Side-chain substitutions in a minibinder against a Leptospira WGR domain

A tyrosine on a β-strand is the landmark of this site on the WGR domain protein from Leptospira. Around it lie the neighboring strands, a helix and several lysines. The binder is a helical protein of 69 residues. All structures and binding effects described here were predicted by computation, and none was measured.

Target sequence: MKHYLTFQDDKSDKFWQIEVSENSFTVTYGKTGTSGQTQIKTFDDKEICLKEAKKLLSEKLKKGYVETDPPISSTSSDSSKKKTQLPQKLLFLKQNQK

Starting binder sequence: SSEEDDIDDMIQYAEIGMDEYVKNGGTPEEASEIYMNKVLKKTKKKKLKKKIKKKFKKIYKKIKKKLKQ

A model of the two together, with the target as the first chain:
Amino acid sequence: MKHYLTFQDDKSDKFWQIEVSENSFTVTYGKTGTSGQTQIKTFDDKEICLKEAKKLLSEKLKKGYVETDPPISSTSSDSSKKKTQLPQKLLFLKQNQK
Amino acid sequence: SSEEDDIDDMIQYAEIGMDEYVKNGGTPEEASEIYMNKVLKKTKKKKLKKKIKKKFKKIYKKIKKKLKQ
Repeated sequence: MKHYLTFQDDKSDKFWQIEVSENSFTVTYGKTGTSGQTQIKTFDDKEICLKEAKKLLSEKLKKGYVETDPPISSTSSDSSKKKTQLPQKLLFLKQNQK
Repeated sequence: SSEEDDIDDMIQYAEIGMDEYVKNGGTPEEASEIYMNKVLKKTKKKKLKKKIKKKFKKIYKKIKKKLKQ
């Protein structure tokens, strides 16, 4: 079980992630774009761990968090950003002399 | 839904941290003071501070109850 959520409003732009492994869950949270903080909680029983993790997930969704892809998937948007276009811009200007 | 929701989130994260702190040998008193003060710094609103203290008192009692078991 692994879920990545984001929350955005007028004052907030933050993420929350949970991953369950055996009888522990790992929560990572912070400002979107940062590494955030990580907390681990261990339970005596893996069923209890999973139940608590699902409860936390449900609570975040009710608060307005939206499930999205983790930051690694941002490559398609960021790779189209500005700096890689500079060489093309210079060639474009030379062509536009026409 | 903004500032109050952020405080609620921080209290939830603080409870997770307090549980782990005590599990690693800390006292419930230390855990409560450390984590409650971190959350109290996030607001100057008297009403929110009262809510924060109330919630941390409940978390403290829950942890102490678990230790006496």

The starting design met the target through its first helix. Binder Asp6 and Asp9 paired with target lysines, binder Tyr13 lay against target Trp16 and Tyr29, and binder Asp19 formed a salt bridge with target Lys41. Each variant was built on the running best and compared with it.

The first variant, S2G, left predicted binding essentially unchanged. Binder Ser2, at the start of the first helix, had rested against target Lys11. Glycine made no lasting contact, while binder Ile16 picked up one with target Lys41. The serine contact seemed to matter little, and the starting design remained the running best.

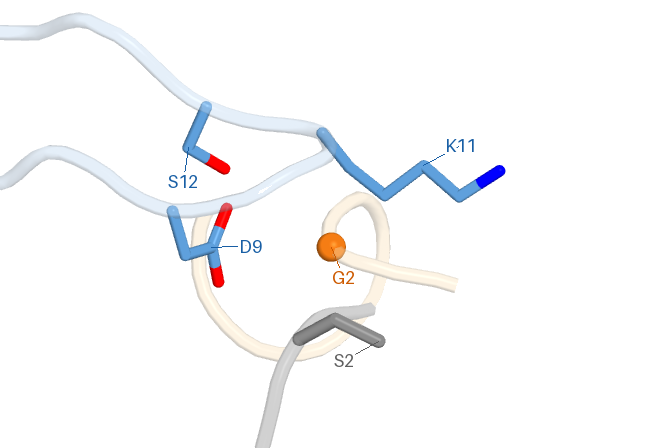
S2G near target Asp9, Lys11 and Ser12, with the old side chain in gray, the new one in orange and target residues in blue. Only one of the repeated predictions is pictured each time, with dashes for its possible hydrogen bonds; the description keeps to bonds found in a majority of the models.

D9W/Y13V sharply reduced predicted binding. Binder Asp9 had formed salt bridges with target Lys14, Lys60 and Lys63 and a hydrogen bond with Tyr65. Tryptophan cannot supply that charge, and valine has much less reach than binder Tyr13. The variant could not be placed reliably on the target, and either substitution could have been responsible.

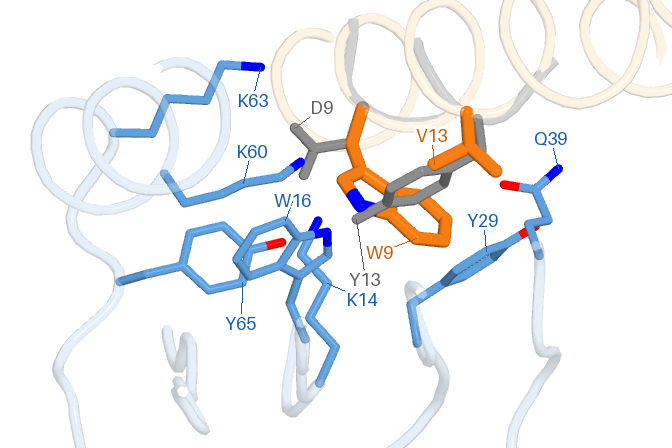
D9W/Y13V laid onto the earlier pose, with target Lys14, Trp16, Tyr29, Gln39, Lys60, Lys63 and Tyr65.

With K23R, predicted binding improved greatly. Binder Lys23, late in the first helix, had hydrogen-bonded to the backbone of target Thr42. Arginine formed a salt bridge with Asp44 in the adjoining target loop, plausibly helped by its longer reach. Binder Glu20 also gained contacts with target Ile40 and Thr42, and binder Met10 with target Tyr29, although binder Gln12 and Tyr13 each lost a contact. This variant became the running best.

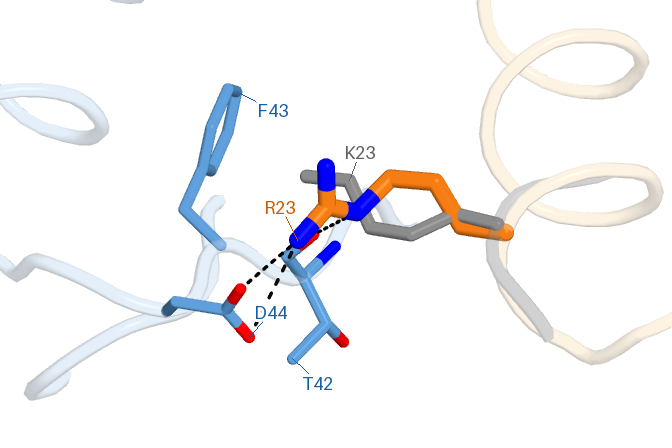
K23R, with the old binder laid onto the new pose, beside target Thr42, Phe43 and Asp44.

Next came Y13M/K41R, which improved predicted binding. Binder Tyr13 had touched target Trp16, Tyr29 and Lys60, hydrogen-bonding to the last. Methionine instead lay across target Val27, Tyr29, Gln37, Thr38 and Gln39, where a flexible nonpolar chain may fit the strands better than a rigid ring. Binder Asp6 and Asp9 gained contacts with target Tyr29 as binder Met10 lost its own, and binder Ile16 reached target Val27. Binder position 41, in the second helix, made no stable contact before or after. Methionine is thus the likelier cause, though it was not tested alone. Both substitutions were carried forward.

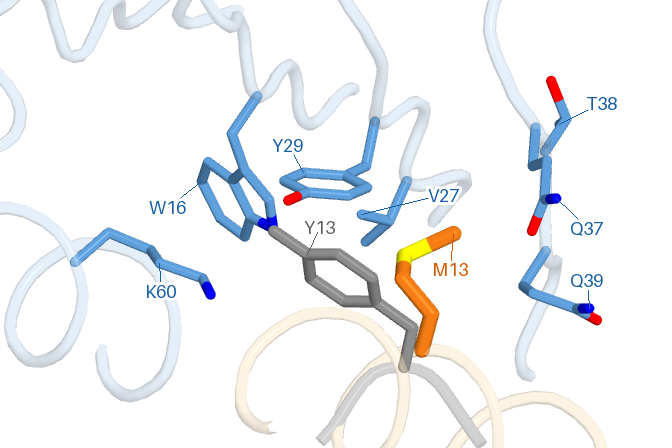
Y13M among target Trp16, Val27, Tyr29, Gln37, Thr38, Gln39 and Lys60.

Predicted binding fell steeply with Q12M/E20Y, and the binder adopted a different pose. Binder Met12 found target Phe25, Val27 and Leu56 but gave up glutamine's hydrogen bond to target Lys60. Binder Tyr20 kept none of glutamate's contacts with target Ile40, Lys41 and Thr42. The new nonpolar packing apparently did not make up for these losses.

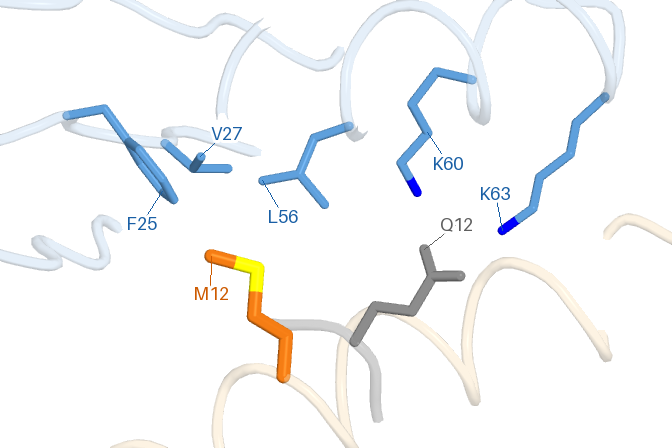
Q12M with target Phe25, Val27, Leu56, Lys60 and Lys63.

D9Y/E20D also brought a large reduction in predicted binding. It removed the binder charge lying among three target lysines and shortened the binder side chain that hydrogen-bonded to target Thr42. No dependable pose emerged, so the new contacts were unknown.

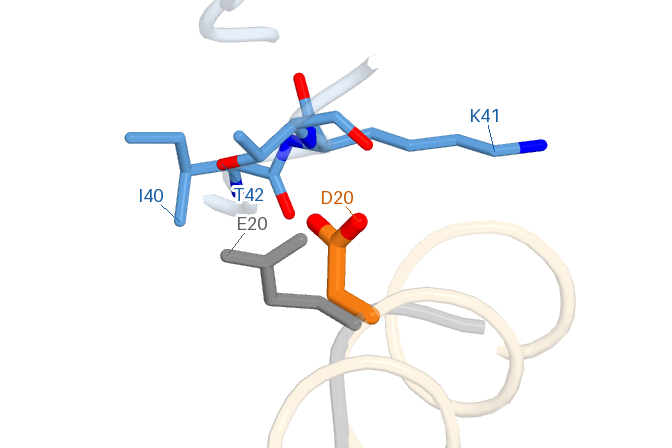
E20D laid onto the earlier pose, beside target Ile40, Lys41 and Thr42.

For E20R/R23I, predicted binding was much reduced. Arginine reversed the binder's charge next to target Lys41, while isoleucine could not preserve the salt bridge from binder Arg23 to target Asp44. Both changes affected the same end of the interface, and the binding mode became uncertain.

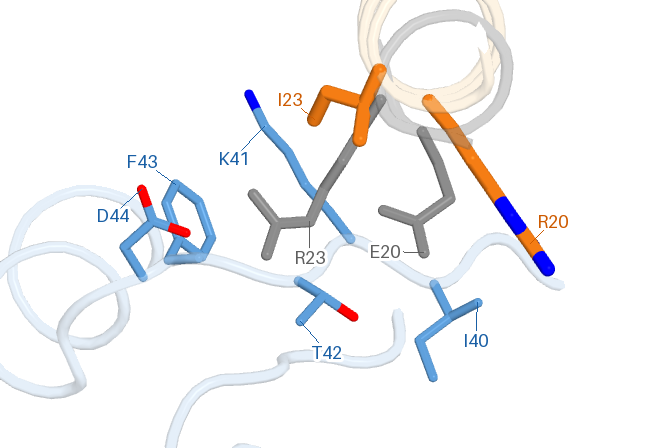
E20R/R23I along target Ile40, Lys41, Thr42, Phe43 and Asp44.

The pair S2D/G17K reduced predicted binding heavily. An aspartate near target Lys11 might seem reasonable, but binder Gly17, which only grazed target Gln39, may have left little room for lysine. Without a trustworthy model of the complex, crowding remained a guess.

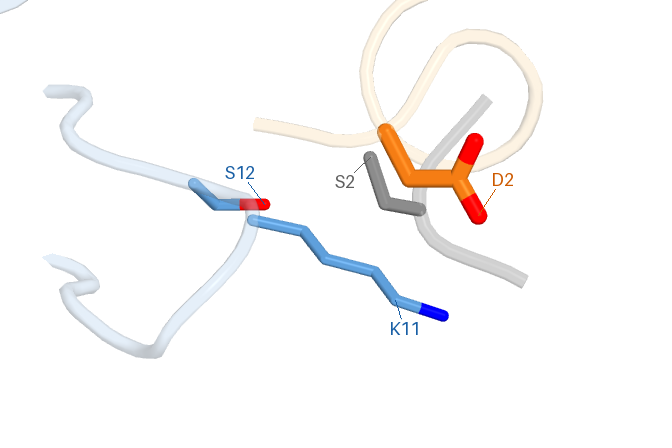
S2D laid onto the earlier pose, near target Lys11 and Ser12.

D6A/M13L led to far weaker predicted binding. Binder Asp6 had paired with target Lys14 and hydrogen-bonded to Tyr29, neither of which an alanine side chain can do. Leucine kept binder position 13 nonpolar, but its branched shape may follow the strands less well than methionine. No reliable placement was found, and the two effects could not be separated.

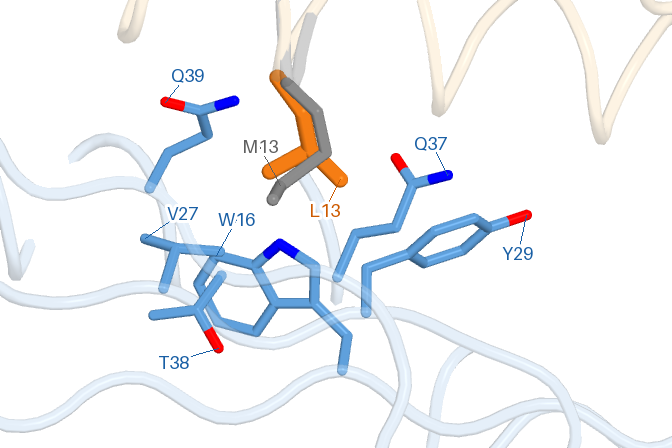
M13L laid onto the earlier pose, with target Trp16, Val27, Tyr29, Gln37, Thr38 and Gln39.

With D5E/Q12I, predicted binding dropped substantially. Binder Asp5 had only brushed target Lys14, and glutamate made no persistent contact. Binder Ile12 lost the hydrogen bond to target Lys60 and scarcely reached Leu56 and Lys63. Binder Ile16 gained target Lys41, but binder Asp6 and Asp9 lost their contacts with target Tyr29, and Asp9 its bond to target Tyr65. This suggests that the surrounding polar network had loosened.

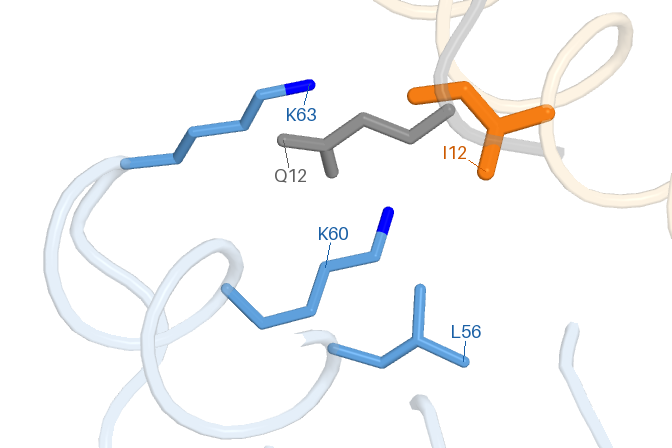
Q12I beside target Leu56, Lys60 and Lys63.

S2E/E20I greatly reduced predicted binding and left the pose unresolved. The first substitution put an acid near target Lys11, and the second removed the binder carboxylate that hydrogen-bonded to target Thr42. Since binder position 2 had tolerated glycine, position 20 was the stronger suspect.

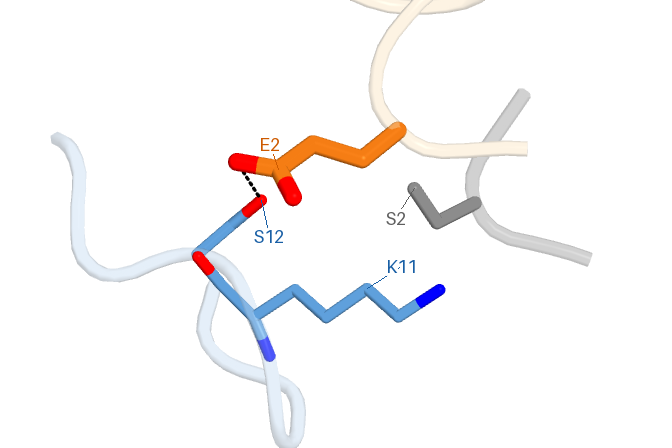
S2E near target Lys11 and Ser12.

On its own, E20D reduced predicted binding. Binder Glu20 had lain against target Ile40 and Lys41 and hydrogen-bonded to both the side chain and backbone of Thr42. Aspartate, with the same charge but one carbon fewer, kept only the Ile40 contact, so reach appears to matter. The loss was milder than with D9Y/E20D, suggesting that D9Y had added a cost of its own.

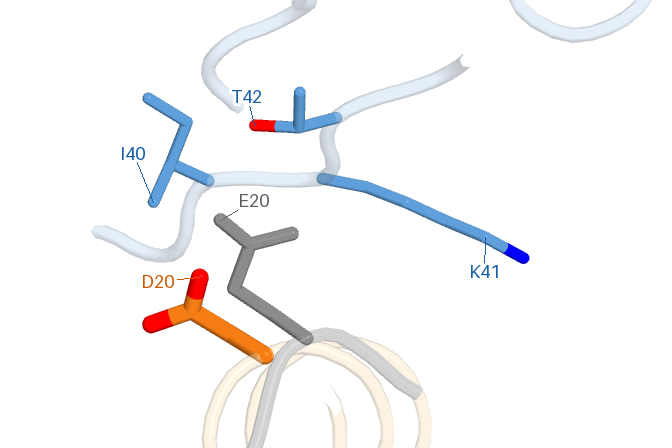
E20D beside target Ile40, Lys41 and Thr42.

The single substitution E20R cut predicted binding severely, and no convincing pose remained. Arginine is long, but it cannot accept hydrogen bonds as glutamate does, and it brings a positive charge toward target Lys41. This change alone could account for the E20R/R23I result, leaving the effect of R23I unknown.

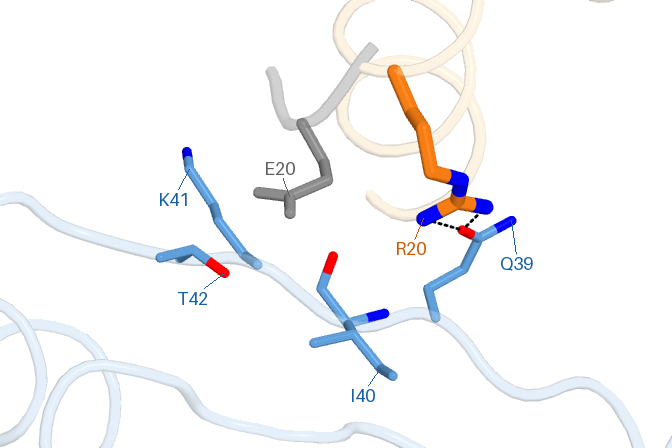
E20R with target Gln39, Ile40, Lys41 and Thr42.

Predicted binding was strongly reduced by Q12W/I16N, and the pose shifted. Binder Trp12 spread over target Phe25, Val27, Gln39, Lys41 and Leu56, without the bond to Lys60. Binder Asn16 hydrogen-bonded to target Lys41 but gave up isoleucine's packing against Phe25 and Val27. Binder Ser2 and Asp5 now engaged target Lys14, while binder Asp9 lost its salt bridges to target Lys14 and Lys63 and binder Asp6 its bond to target Tyr29. The bulky ring may have won its contacts by pushing the helix out of place.

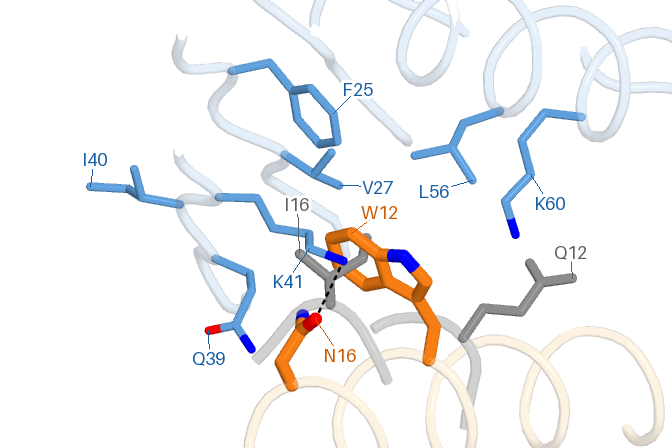
Q12W/I16N among target Phe25, Val27, Gln39, Ile40, Lys41, Leu56 and Lys60.

E20A produced a large fall in predicted binding, with no well-defined complex. Alanine suits a helix and is unlikely to clash, so the result points to the loss of binder Glu20's own interactions. Aspartate may have fared less badly because it kept the charge and some packing.

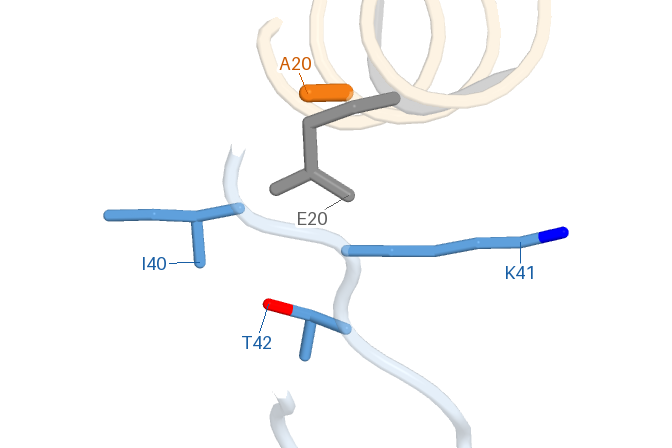
E20A beside target Ile40, Lys41 and Thr42.

With K38S/K42Y, predicted binding improved. Both positions are in the binder's second helix, where Lys42 had just grazed target Gln37, and neither new side chain held a contact with the target. Binder Asp9 gained packing against target Tyr65, while binder Asp6 lost its bond to target Tyr29. These contacts do not explain the gain, though removing two positive charges might help near a lysine-rich site. The variant became the running best.

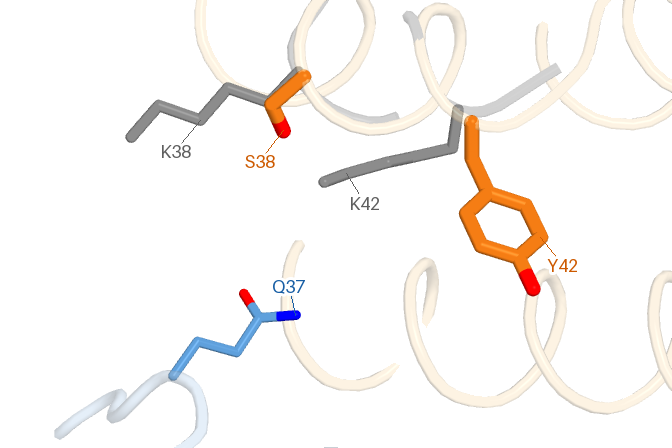
K38S/K42Y with target Gln37.

D9E/E15D reduced predicted binding by a wide margin, although it preserved both charges. Binder Glu9 kept contacts with target Tyr29, Lys60 and Tyr65 but lost the salt bridges to Lys14 and Lys63. Binder Met13 came away from target Thr38 and Gln39, and binder Ile16 traded target Val27 for Lys41. Binder position 15 made no stable contact in either form. The longer acid probably fitted the lysine cluster poorly, although aspartate at 15 could also have weakened the helix.

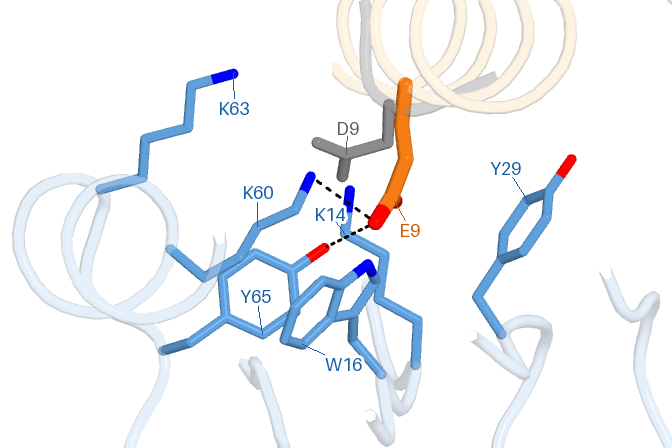
D9E among target Lys14, Trp16, Tyr29, Lys60, Lys63 and Tyr65.

The best design overall combined Y13M, K23R, K38S, K41R and K42Y. Its predicted binding was greatly improved over the start, and its interface was modelled with confidence.

Final binder sequence: SSEEDDIDDMIQMAEIGMDEYVRNGGTPEEASEIYMNSVLRYTKKKKLKKKIKKKFKKIYKKIKKKLKQ

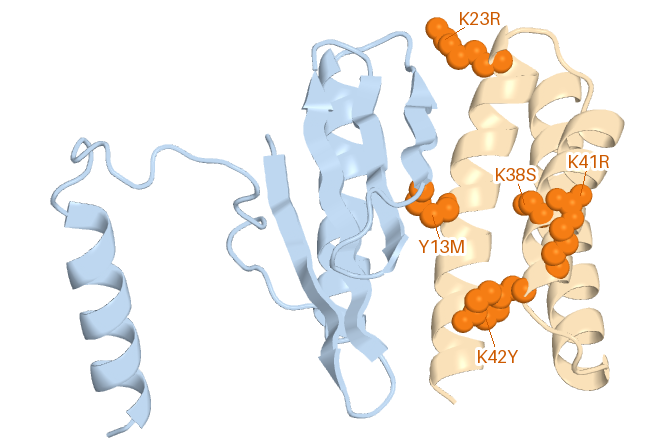
The final complex, with the target in pale blue, the binder in pale orange and the side chains that differ from the start as orange spheres.

For this target, the predictions favor one helix with charged anchors on either side of a nonpolar middle. At one end, binder Asp9 meets target Lys14, Lys60 and Lys63, supported by binder Asp6 at target Lys14 and binder Gln12 at target Lys60. In the middle, binder Met13 and Ile16 cover the target strands around Phe25, Val27, Tyr29 and Gln39. At the other end, binder Asp19 pairs with target Lys41, binder Glu20 hydrogen-bonds to target Thr42, and binder Arg23 reaches target Asp44. The evidence is firmest for glutamate at 20 and arginine at 23, where single substitutions were compared. Preferences elsewhere in this helix rest mostly on paired changes and modelled contacts.

The predictions argue against shortening, neutralizing or reversing the acid at binder position 20. More tentatively, they disfavor a longer or aromatic side chain at 9, a nonpolar one at 12 and a large one at 17. Extra contacts were of no predicted benefit when they came with the loss of the polar anchors.